# Supplementary Note: Substitutions in a nanobody against a DUF721 domain-containing protein

Target, DUF721 domain-containing protein from Bacteroidales: MKRFNTEGISDILGKFLREEGLEIPLLEHRALRAWPEVMGQAIARYTSDLRIRNGILYVKVSSAPLRQNLQMAHKSIADKINNHVGSHVLTDVRMV

Starting nanobody, the first parent sequence (both chains are numbered sequentially as shown): QVQLVESGGGVVQPGRSLRLSCAASGSTFEILVMGWYRQAPGKQRELVASIDGSGSDTNYADSVKGRFTISRDNSKNTMYLQMNSLKPEDTAVYYCYAFAINGGEGEVDGNPLYWGQGTQVTVSS

Predicted complex (target, then binder):
């Protein structure tokens, strides 16, 4: 008799999501929700219109000085979001 | 809260070298970018060089490319600016800066940009 456990459930759910074409949209949703948790409320206040296309997170930034600093940090931000999600969802982050 | 302390400034002759250091200390934080700005008398503060958290993504002002090298030692939370072939026009106060966040666990801070007090570099005969 197969023993039910948390690791087994996670594997089954992962396979189901892939088969239904839902894994990528779910991971992208998690990445979008990660933004305020990773970057903090001060930065989140000045950012909007978050969207992901082809593995690139686009973020509208209303403060020009903040946008410049975020652009310089784009690799580090992508890494932090991927680590927070636990998967390589993003290849890059772009500030607009 | 992050504190930045610069060192290594001084007076040197043209063509000589200086190495600036910037040590970061304080509460738990994650530094995403560090770098140097400079300001000469009567001029606007300008970006000199920046380096990302991994140490691999660097950026330089055109006026210092090929002469200055930025690096960082993440185990010491310290950034360095090696300034070679110094010219009189490099004379300025050099400010260390850091863009740092307390992501995921931290309190929301107002402005995550931190500055040192500056160190004078003077290049003259």
């Amino acid at each position: 008799m197969k023993r039910f456990n948390t690791e087994g459930i996670s594997d089954i759910l992962g396979k189901f999501l892939r088969e239904e074409g839902l894994e990528i949209p779910l991971l992208e949703h998690r990445a979008l929700r990660a933004w305020p948790e990773v970057m903090g409320q001060a930065i989140a206040r000045y950012t909007s219109d978050l969207r992901i296309r082809n593995g690139i997170l686009y973020v509208k930034v209303s403060s020009a000085p903040l946008r410049q600093n975020l652009q310089m940090a784009h690799k580090s931000i992508a890494d932090k979001i991927n680590n927070h999600v636990g998967s390589h969802v993003l290849t890059d982050v772009r500030m607009v | 809260q992050v504190q930045l302390v610069e060192s290594g400034g001084g007076v040197v002759q043209p063509g000589r070298s200086l190495r600036l250091s910037c040590a970061a200390s304080g509460s738990t934080f994650e530094i995403l970018v560090m770098g140097w700005y400079r300001q000469a008398p009567g001029k606007q503060r300008e970006l000199v060089a920046s380096i990302d958290g991994s140490g691999s993504d660097t950026n330089y002002a055109d006026s210092v490319k090929g002469r200055f090298t930025i690096s960082r030692d993440n185990s010491k939370n310290t950034m360095y600016l090696q300034m070679n072939s110094l010219k009189p026009e490099d004379t300025a106060v050099y400010y260390c800066y850091a863009f740092a966040i307390n992501g995921g666990e931290g309190e929301v801070d107002g402005n995550p940009l931190y500055w040192g007090q500056g160190t004078q570099v003077t290049v003259s005969s």

The structures and the effects described here all come from computation; no experiment has yet checked any of them.

## CDR1 and CDR2 beside Ala73 and Ser76

The first mutant carries leucine 32 to phenylalanine (CDR1), glycine 53 to serine (CDR2) and tyrosine 97 to arginine (CDR3). With these substitutions, binding is predicted to weaken greatly, and the parent sequence stays. In the parent, Leu32 packs against the target's Ala73, the backbone of Gly53 hydrogen-bonds to the target's Ser76, and Tyr97 only grazes the target's Met72. The mutant has no reliable modelled pose, so its new contacts cannot be read. Phenylalanine may be too bulky for the space leucine fills, but the three changes are not separated.

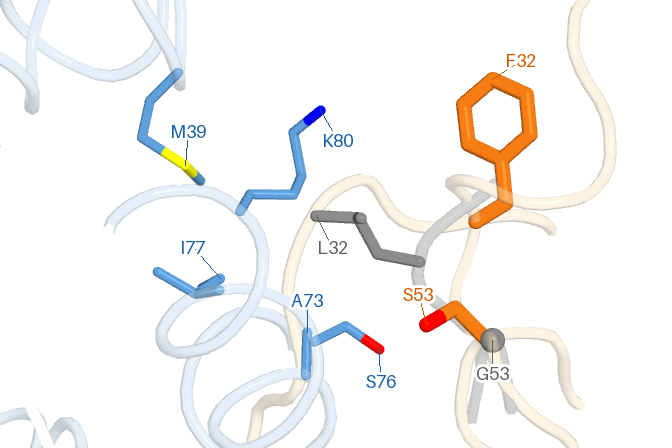
Leucine 32 to phenylalanine and glycine 53 to serine, near the target's Ala73, Ser76 and Lys80, with the old side chains gray, the new ones orange and the target blue. These views use one predicted model apiece and draw its polar contacts as dashes; the text goes by what most predictions agree on, which may be fewer bonds.

The next mutant combines leucine 32 to tyrosine (CDR1) with aspartate 52 to tyrosine (CDR2). For this substitution set, the predicted standing is far below the parent sequence, which is retained. Leu32 again starts against the target's Ala73, while Asp52 lightly touches the target's Lys75 and Ser76. The model again offers no dependable placement for the mutant. One plausible cost is the larger, more polar side chain at position 32, though the change at 52 may contribute as much.

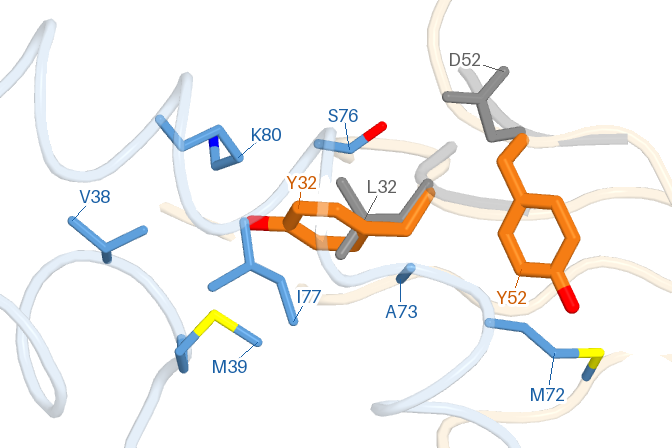
Leucine 32 to tyrosine and aspartate 52 to tyrosine, near the target's Met72, Ala73, Ser76 and Lys80.

## The CDR3 loop

Three CDR3 substitutions come together here: glutamate 105 to proline, valine 108 to proline and leucine 113 to glycine. According to the structural model, they increase binding to the target, and the mutant becomes the parent sequence. The contacts do not explain this. Glu105 has no steady target contact before or after the change, Val108 gives up its packing on the target's Ala42, and Leu113 loses a slight touch on the target's Asn69. The pose shifts, and the binder's Glu30 loses both its packing and its salt bridge with the target's Lys80. Proline restricts a loop's flexibility, which may help, but no single substitution can be credited.

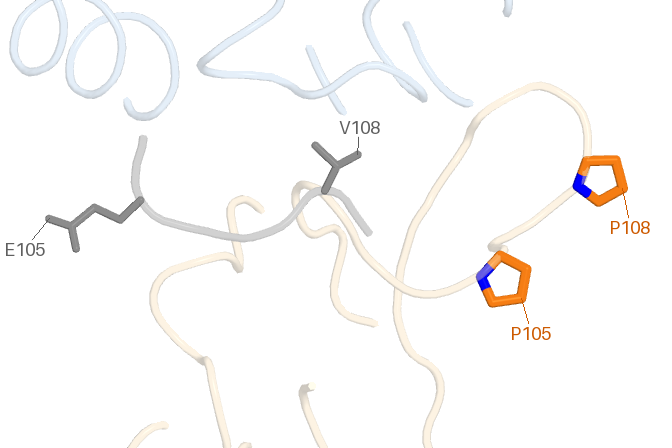
Glutamate 105 to proline and valine 108 to proline, with the earlier binder laid onto the new pose; no target residue is close enough to be drawn.

The following mutant has serine 56 to lysine (CDR2), isoleucine 101 to valine and aspartate 109 to glutamine (both CDR3). With them, the binder is predicted to bind the target about as tightly as before, and the parent sequence is kept. Lys56, like Ser56, makes no steady contact. Ile101 packs on the target's Met39 and Lys80; the shorter Val101 keeps only Met39. Position 109 goes from grazing the target's Ser63 to a backbone hydrogen bond with it, plus packing on the target's Pro65. The binder's Leu32 also gains the target's Ile77. These gains may offset the loss at Lys80.

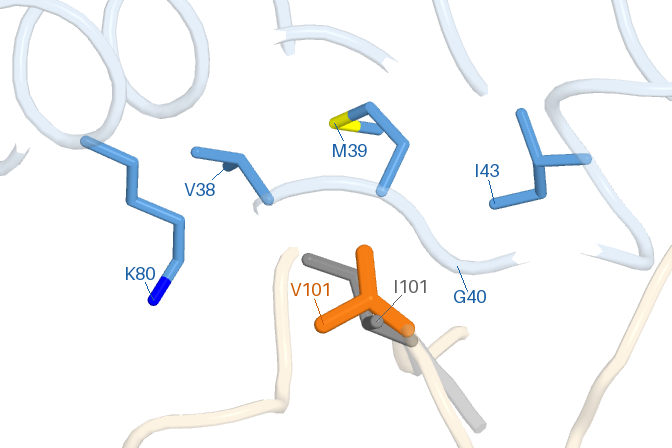
Isoleucine 101 to valine, near the target's Met39, Ile43 and Lys80.

Asparagine 102 to proline and glycine 113 to tyrosine, both in CDR3, are tested as a pair. Here they raise predicted binding, and the pair is carried into the parent sequence. Asn102 had only a faint touch on the target's Gly40, and Pro102 has no steady contact. Gly113 made none, whereas Tyr113 hydrogen-bonds to the target's Asn69. The pose shifts as well. The new polar, aromatic side chain is a likely contributor, but this pair alone does not isolate it.

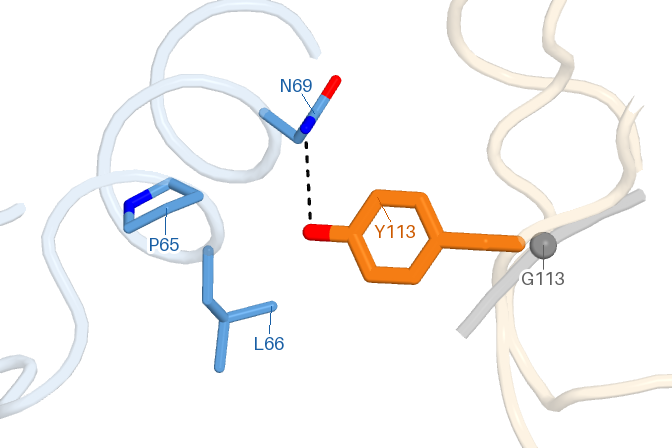
Glycine 113 to tyrosine, near the target's Pro65, Leu66 and Asn69.

## Around Asn69 and Met72

A single CDR1 substitution follows: valine 33 to phenylalanine. With it, binding is predicted to weaken greatly, so the parent sequence is unchanged. Val33 packs on the target's Met72 and Ala73; Phe33 packs on Asn69 and Met72 and loses Ala73. New contacts from the binder's Glu30 to the target's Lys80 and from Leu32 to Ile77 do not compensate. The larger aromatic ring probably fits poorly where the compact valine sat.

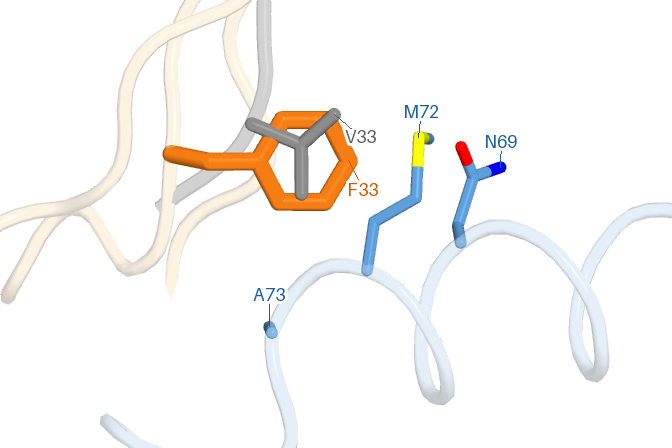
Valine 33 to phenylalanine, near the target's Asn69, Met72 and Ala73.

Next, tyrosine 113 to serine (CDR3) is made alone. The predicted standing of this substitution is below the parent sequence, which remains in place. Tyr113's hydrogen bond to the target's Asn69 is reduced to a glancing touch, probably because serine, though polar, is much smaller. Elsewhere the binder gains packing from Glu30 on the target's Lys80, Ile101 on Val38 and Pro102 on Gly40, without recovering the loss. This supports a useful role for Tyr113.

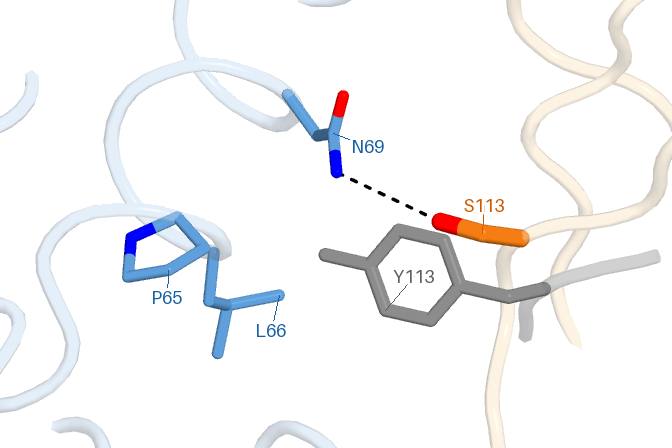
Tyrosine 113 to serine, near the target's Pro65, Leu66 and Asn69.

Aspartate 52 to tyrosine (CDR2) is now paired with aspartate 109 to leucine (CDR3). According to the structural model, the pair decreases binding to the target, and neither change is kept. Yet contacts increase. Asp52 merely brushed the target's Met72; Tyr52 packs on Met72, Ala73 and Ser76 and hydrogen-bonds to both the side chain and the backbone of Ser76. Position 109 moves from a light touch on the target's Ala42 to packing on Gly40, and the binder's Ser50 gains Met72. The contacts therefore do not explain the loss.

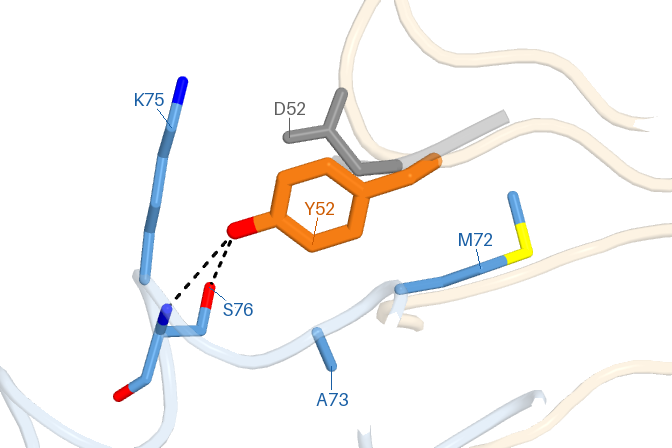
Aspartate 52 to tyrosine, near the target's Met72, Ala73, Lys75 and Ser76.

Threonine 58 to arginine and asparagine 59 to histidine in CDR2 join tyrosine 97 to lysine in CDR3. With this set, the binder is predicted to bind the target less tightly, and the parent sequence stands. Thr58 loses a faint touch on the target's Met72, while His59 packs on that residue, which Asn59 only grazed along with Gln68. Tyr97 both packs on and hydrogen-bonds to the target's Asn69; Lys97 barely reaches it. Gains from the binder's Glu30 to the target's Lys80 and from Phe99 to Ile43 do not offset the change. The missing aromatic ring at 97 is a possible cause, not an isolated one.

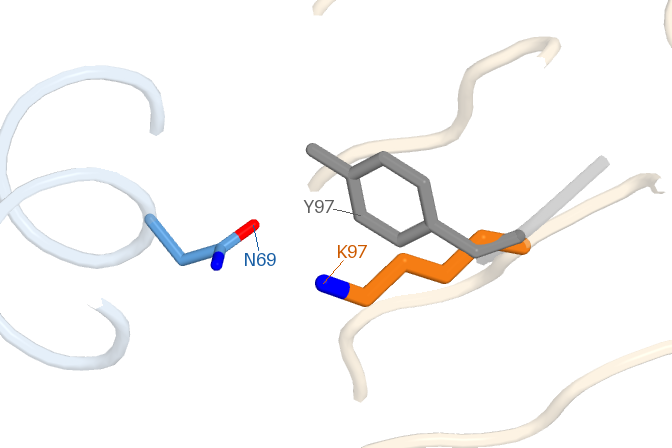
Tyrosine 97 to lysine, near the target's Asn69.

## Around Met39, Ile43 and Lys80

This mutant has glutamate 30 to phenylalanine (CDR1), with isoleucine 101 to leucine and aspartate 109 to phenylalanine (CDR3). Here the set lowers predicted binding by a large margin, and the parent sequence is kept. Glu30's salt bridge with the target's Lys80 disappears, as expected when an uncharged side chain replaces an acidic one. Ile101 packs on the target's Met39 and Ile77 and forms a backbone hydrogen bond to Lys80; Leu101 packs on Met39 and Lys80 without that bond. Phe109 makes only slight contact with the target's Gln41 and Ala42, where Asp109 grazed Ala42. The separate costs are unknown.

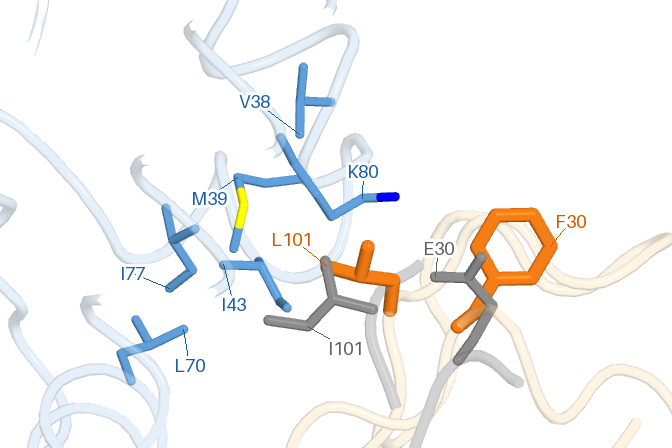
Isoleucine 101 to leucine and glutamate 30 to phenylalanine, near the target's Met39, Ile77 and Lys80.

Isoleucine 51 to methionine (CDR2), tyrosine 97 to arginine and isoleucine 101 to aspartate (both CDR3) are made together. With these substitutions, predicted binding weakens greatly, and none is adopted. The parent's Ile51 only skims the target's Met72, but Tyr97 engages Asn69, and Ile101 contacts Met39, Ile77 and Lys80. The mutant's pose is too uncertain to interpret. Putting a charged aspartate beside the hydrophobic Met39 and Ile77 is a likely liability, though not a proven cause.

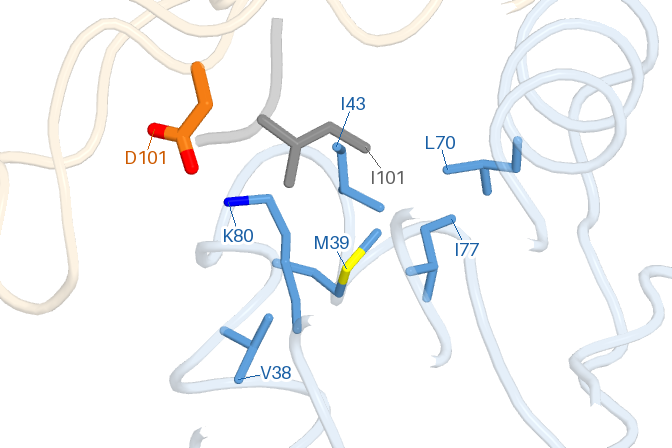
Isoleucine 101 to aspartate, laid onto the parent's pose near the target's Met39, Ile77 and Lys80.

Proline 112 to histidine, also in CDR3, is a lone substitution. Its predicted standing is level with the parent sequence, which keeps its proline. Both side chains pack on the target's Ile43. The binder also gains contacts from Glu30 to the target's Lys80, Asp52 to Ser76 and Asp57 to His74, yet these bring no clear predicted benefit.

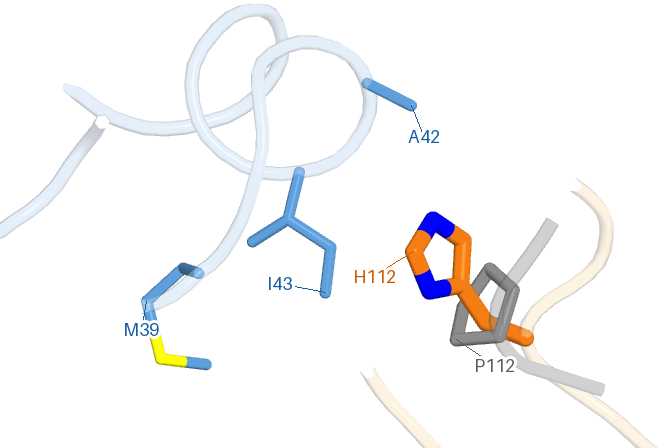
Proline 112 to histidine, near the target's Met39, Ala42 and Ile43.

Glycine 103 to alanine is another lone change in CDR3. According to the structural model, it increases binding to the target, and Ala103 enters the parent sequence. Neither residue touches the target steadily, so any benefit must be indirect. The binder's Glu30 now packs on the target's Lys80, Phe99 on Ile43 and Pro102 on Gly40. Similar gains accompany weaker mutants, so they do not fully explain the result.

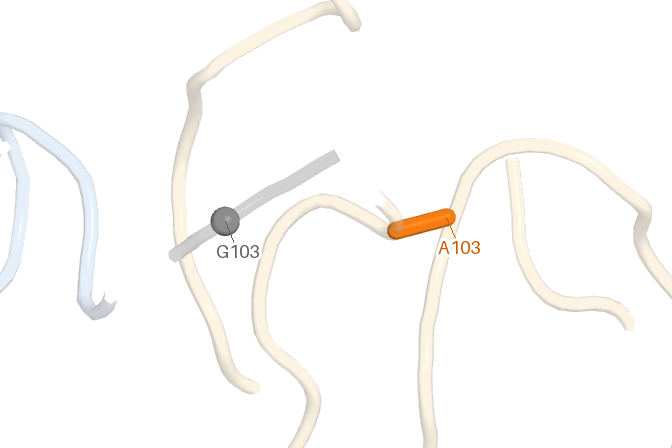
Glycine 103 to alanine, with the earlier binder laid onto the new pose; no target residue is close enough to be drawn.

## Combinations across the three loops

Leucine 32 to phenylalanine and valine 33 to serine in CDR1 are combined with isoleucine 101 to tyrosine in CDR3. With this set, the binder is predicted to bind the target far less tightly, and the parent sequence is retained. The parent's Leu32 packs on the target's Ala73, Val33 on Met72, and Ile101 on Met39 and Lys80. No trustworthy pose replaces these contacts. Swapping hydrophobic valine for small, polar serine probably does not suit Met72, but the effects remain entangled.

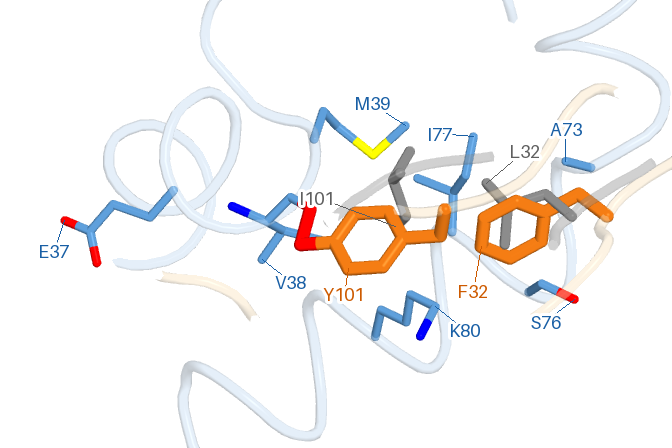
Isoleucine 101 to tyrosine and leucine 32 to phenylalanine, near the target's Met39, Ala73, Ile77 and Lys80.

Glycine 53 to aspartate (CDR2) and glycine 110 to isoleucine (CDR3) form the next pair. Here the two substitutions raise predicted binding, and both join the parent sequence. Gly53 had no steady contact in the current pose; Asp53 hydrogen-bonds to the target's Ser76, a plausible benefit of adding a polar side chain. Ile110 only skims the target's Ala42, as Gly110 did. The binder's Pro105 gains packing on the target's His84 and Asp109 on Ala42, while Glu30 loses its packing on Lys80. The pair's individual shares are unresolved.

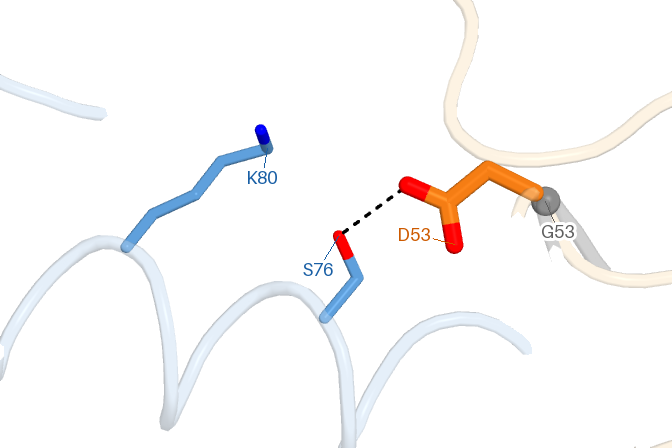
Glycine 53 to aspartate, near the target's Ser76 and Lys80.

Leucine 32 to methionine, valine 33 to glycine (both CDR1) and serine 50 to glycine (CDR2) are introduced together. With them, binding is predicted to weaken greatly, and the parent sequence does not change. Met32 keeps Leu32's packing on the target's Ala73 and Lys80 and adds Ser76 and Ile77. Val33's packing on Met72 and Ala73, however, shrinks to a light touch on Met72 from Gly33. Position 50 grazes Met72 either way. The binder's Glu30 gains packing on the target's Lys80, and Tyr113 on Leu66. Losing the valine side chain is a likely part of the cost.

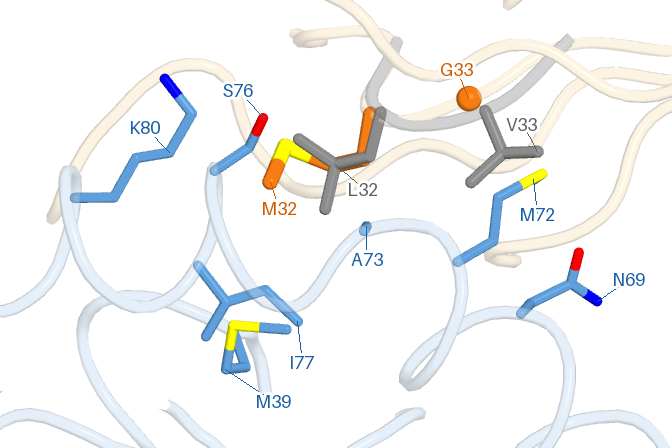
Leucine 32 to methionine and valine 33 to glycine, near the target's Met72, Ala73, Ile77 and Lys80.

## The final complex

The best design overall is the parent sequence carrying Asp53, Pro102, Ala103, Pro105, Pro108, Ile110 and Tyr113. It is predicted to bind far better than the starting nanobody.

Final nanobody: QVQLVESGGGVVQPGRSLRLSCAASGSTFEILVMGWYRQAPGKQRELVASIDDSGSDTNYADSVKGRFTISRDNSKNTMYLQMNSLKPEDTAVYYCYAFAIPAGPGEPDINPYYWGQGTQVTVSS

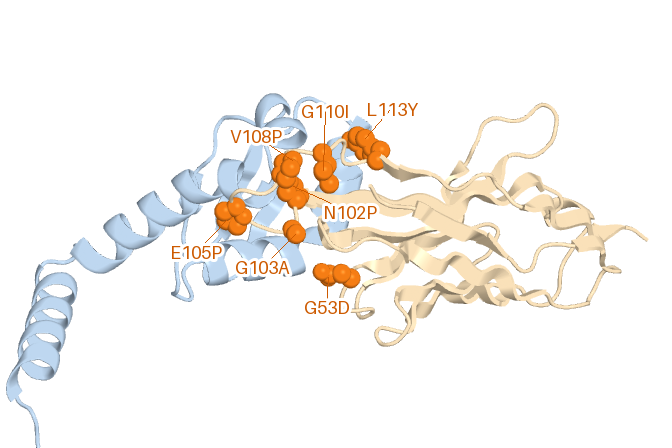
The whole final complex, with the target in pale blue, the binder in pale orange and the side chains that differ from the start as orange spheres.

## What this target wants from a binder

The predictions favor a compact hydrophobic centre in CDR1. Leu32 and Val33 face the target's Ala73, with Val33 also on Met72. Phenylalanine at 33 is costly by itself; serine and glycine there, and every replacement tried at 32, appear only in weaker combinations. At the edges, acidic side chains suit the site: Glu30 pairs with the target's Lys80, Asp57 with Lys75, and Asp53 reaches Ser76.

In CDR3, the predictions favor aromatic residues that can also hydrogen-bond. Tyr97 engages the target's Asn69, and lysine or arginine there occurs only in weaker sets. Tyr113 is better supported, since serine alone weakens predicted binding; in the final model it hydrogen-bonds to the backbone of the target's Leu66. Phe99 packs across Ile43, Leu66, Asn69 and Leu70. Position 101 favors a branched hydrophobic residue against Met39: valine is tolerated in combination, while leucine, aspartate and tyrosine appear in much weaker sets. Position 112 accepts proline or histidine against Ile43.

Residues with little direct contact still matter. Ala103 helps alone in the predictions, and the prolines at 102, 105 and 108 arrive in improved combinations, though their separate effects are unknown. The patterns to avoid are bulk at 33, a small side chain at 113 and, more tentatively, charge at 97 or 101 and tyrosine at 52. Added contacts alone are a poor guide: Tyr52 gains many in a mutant predicted to bind less well.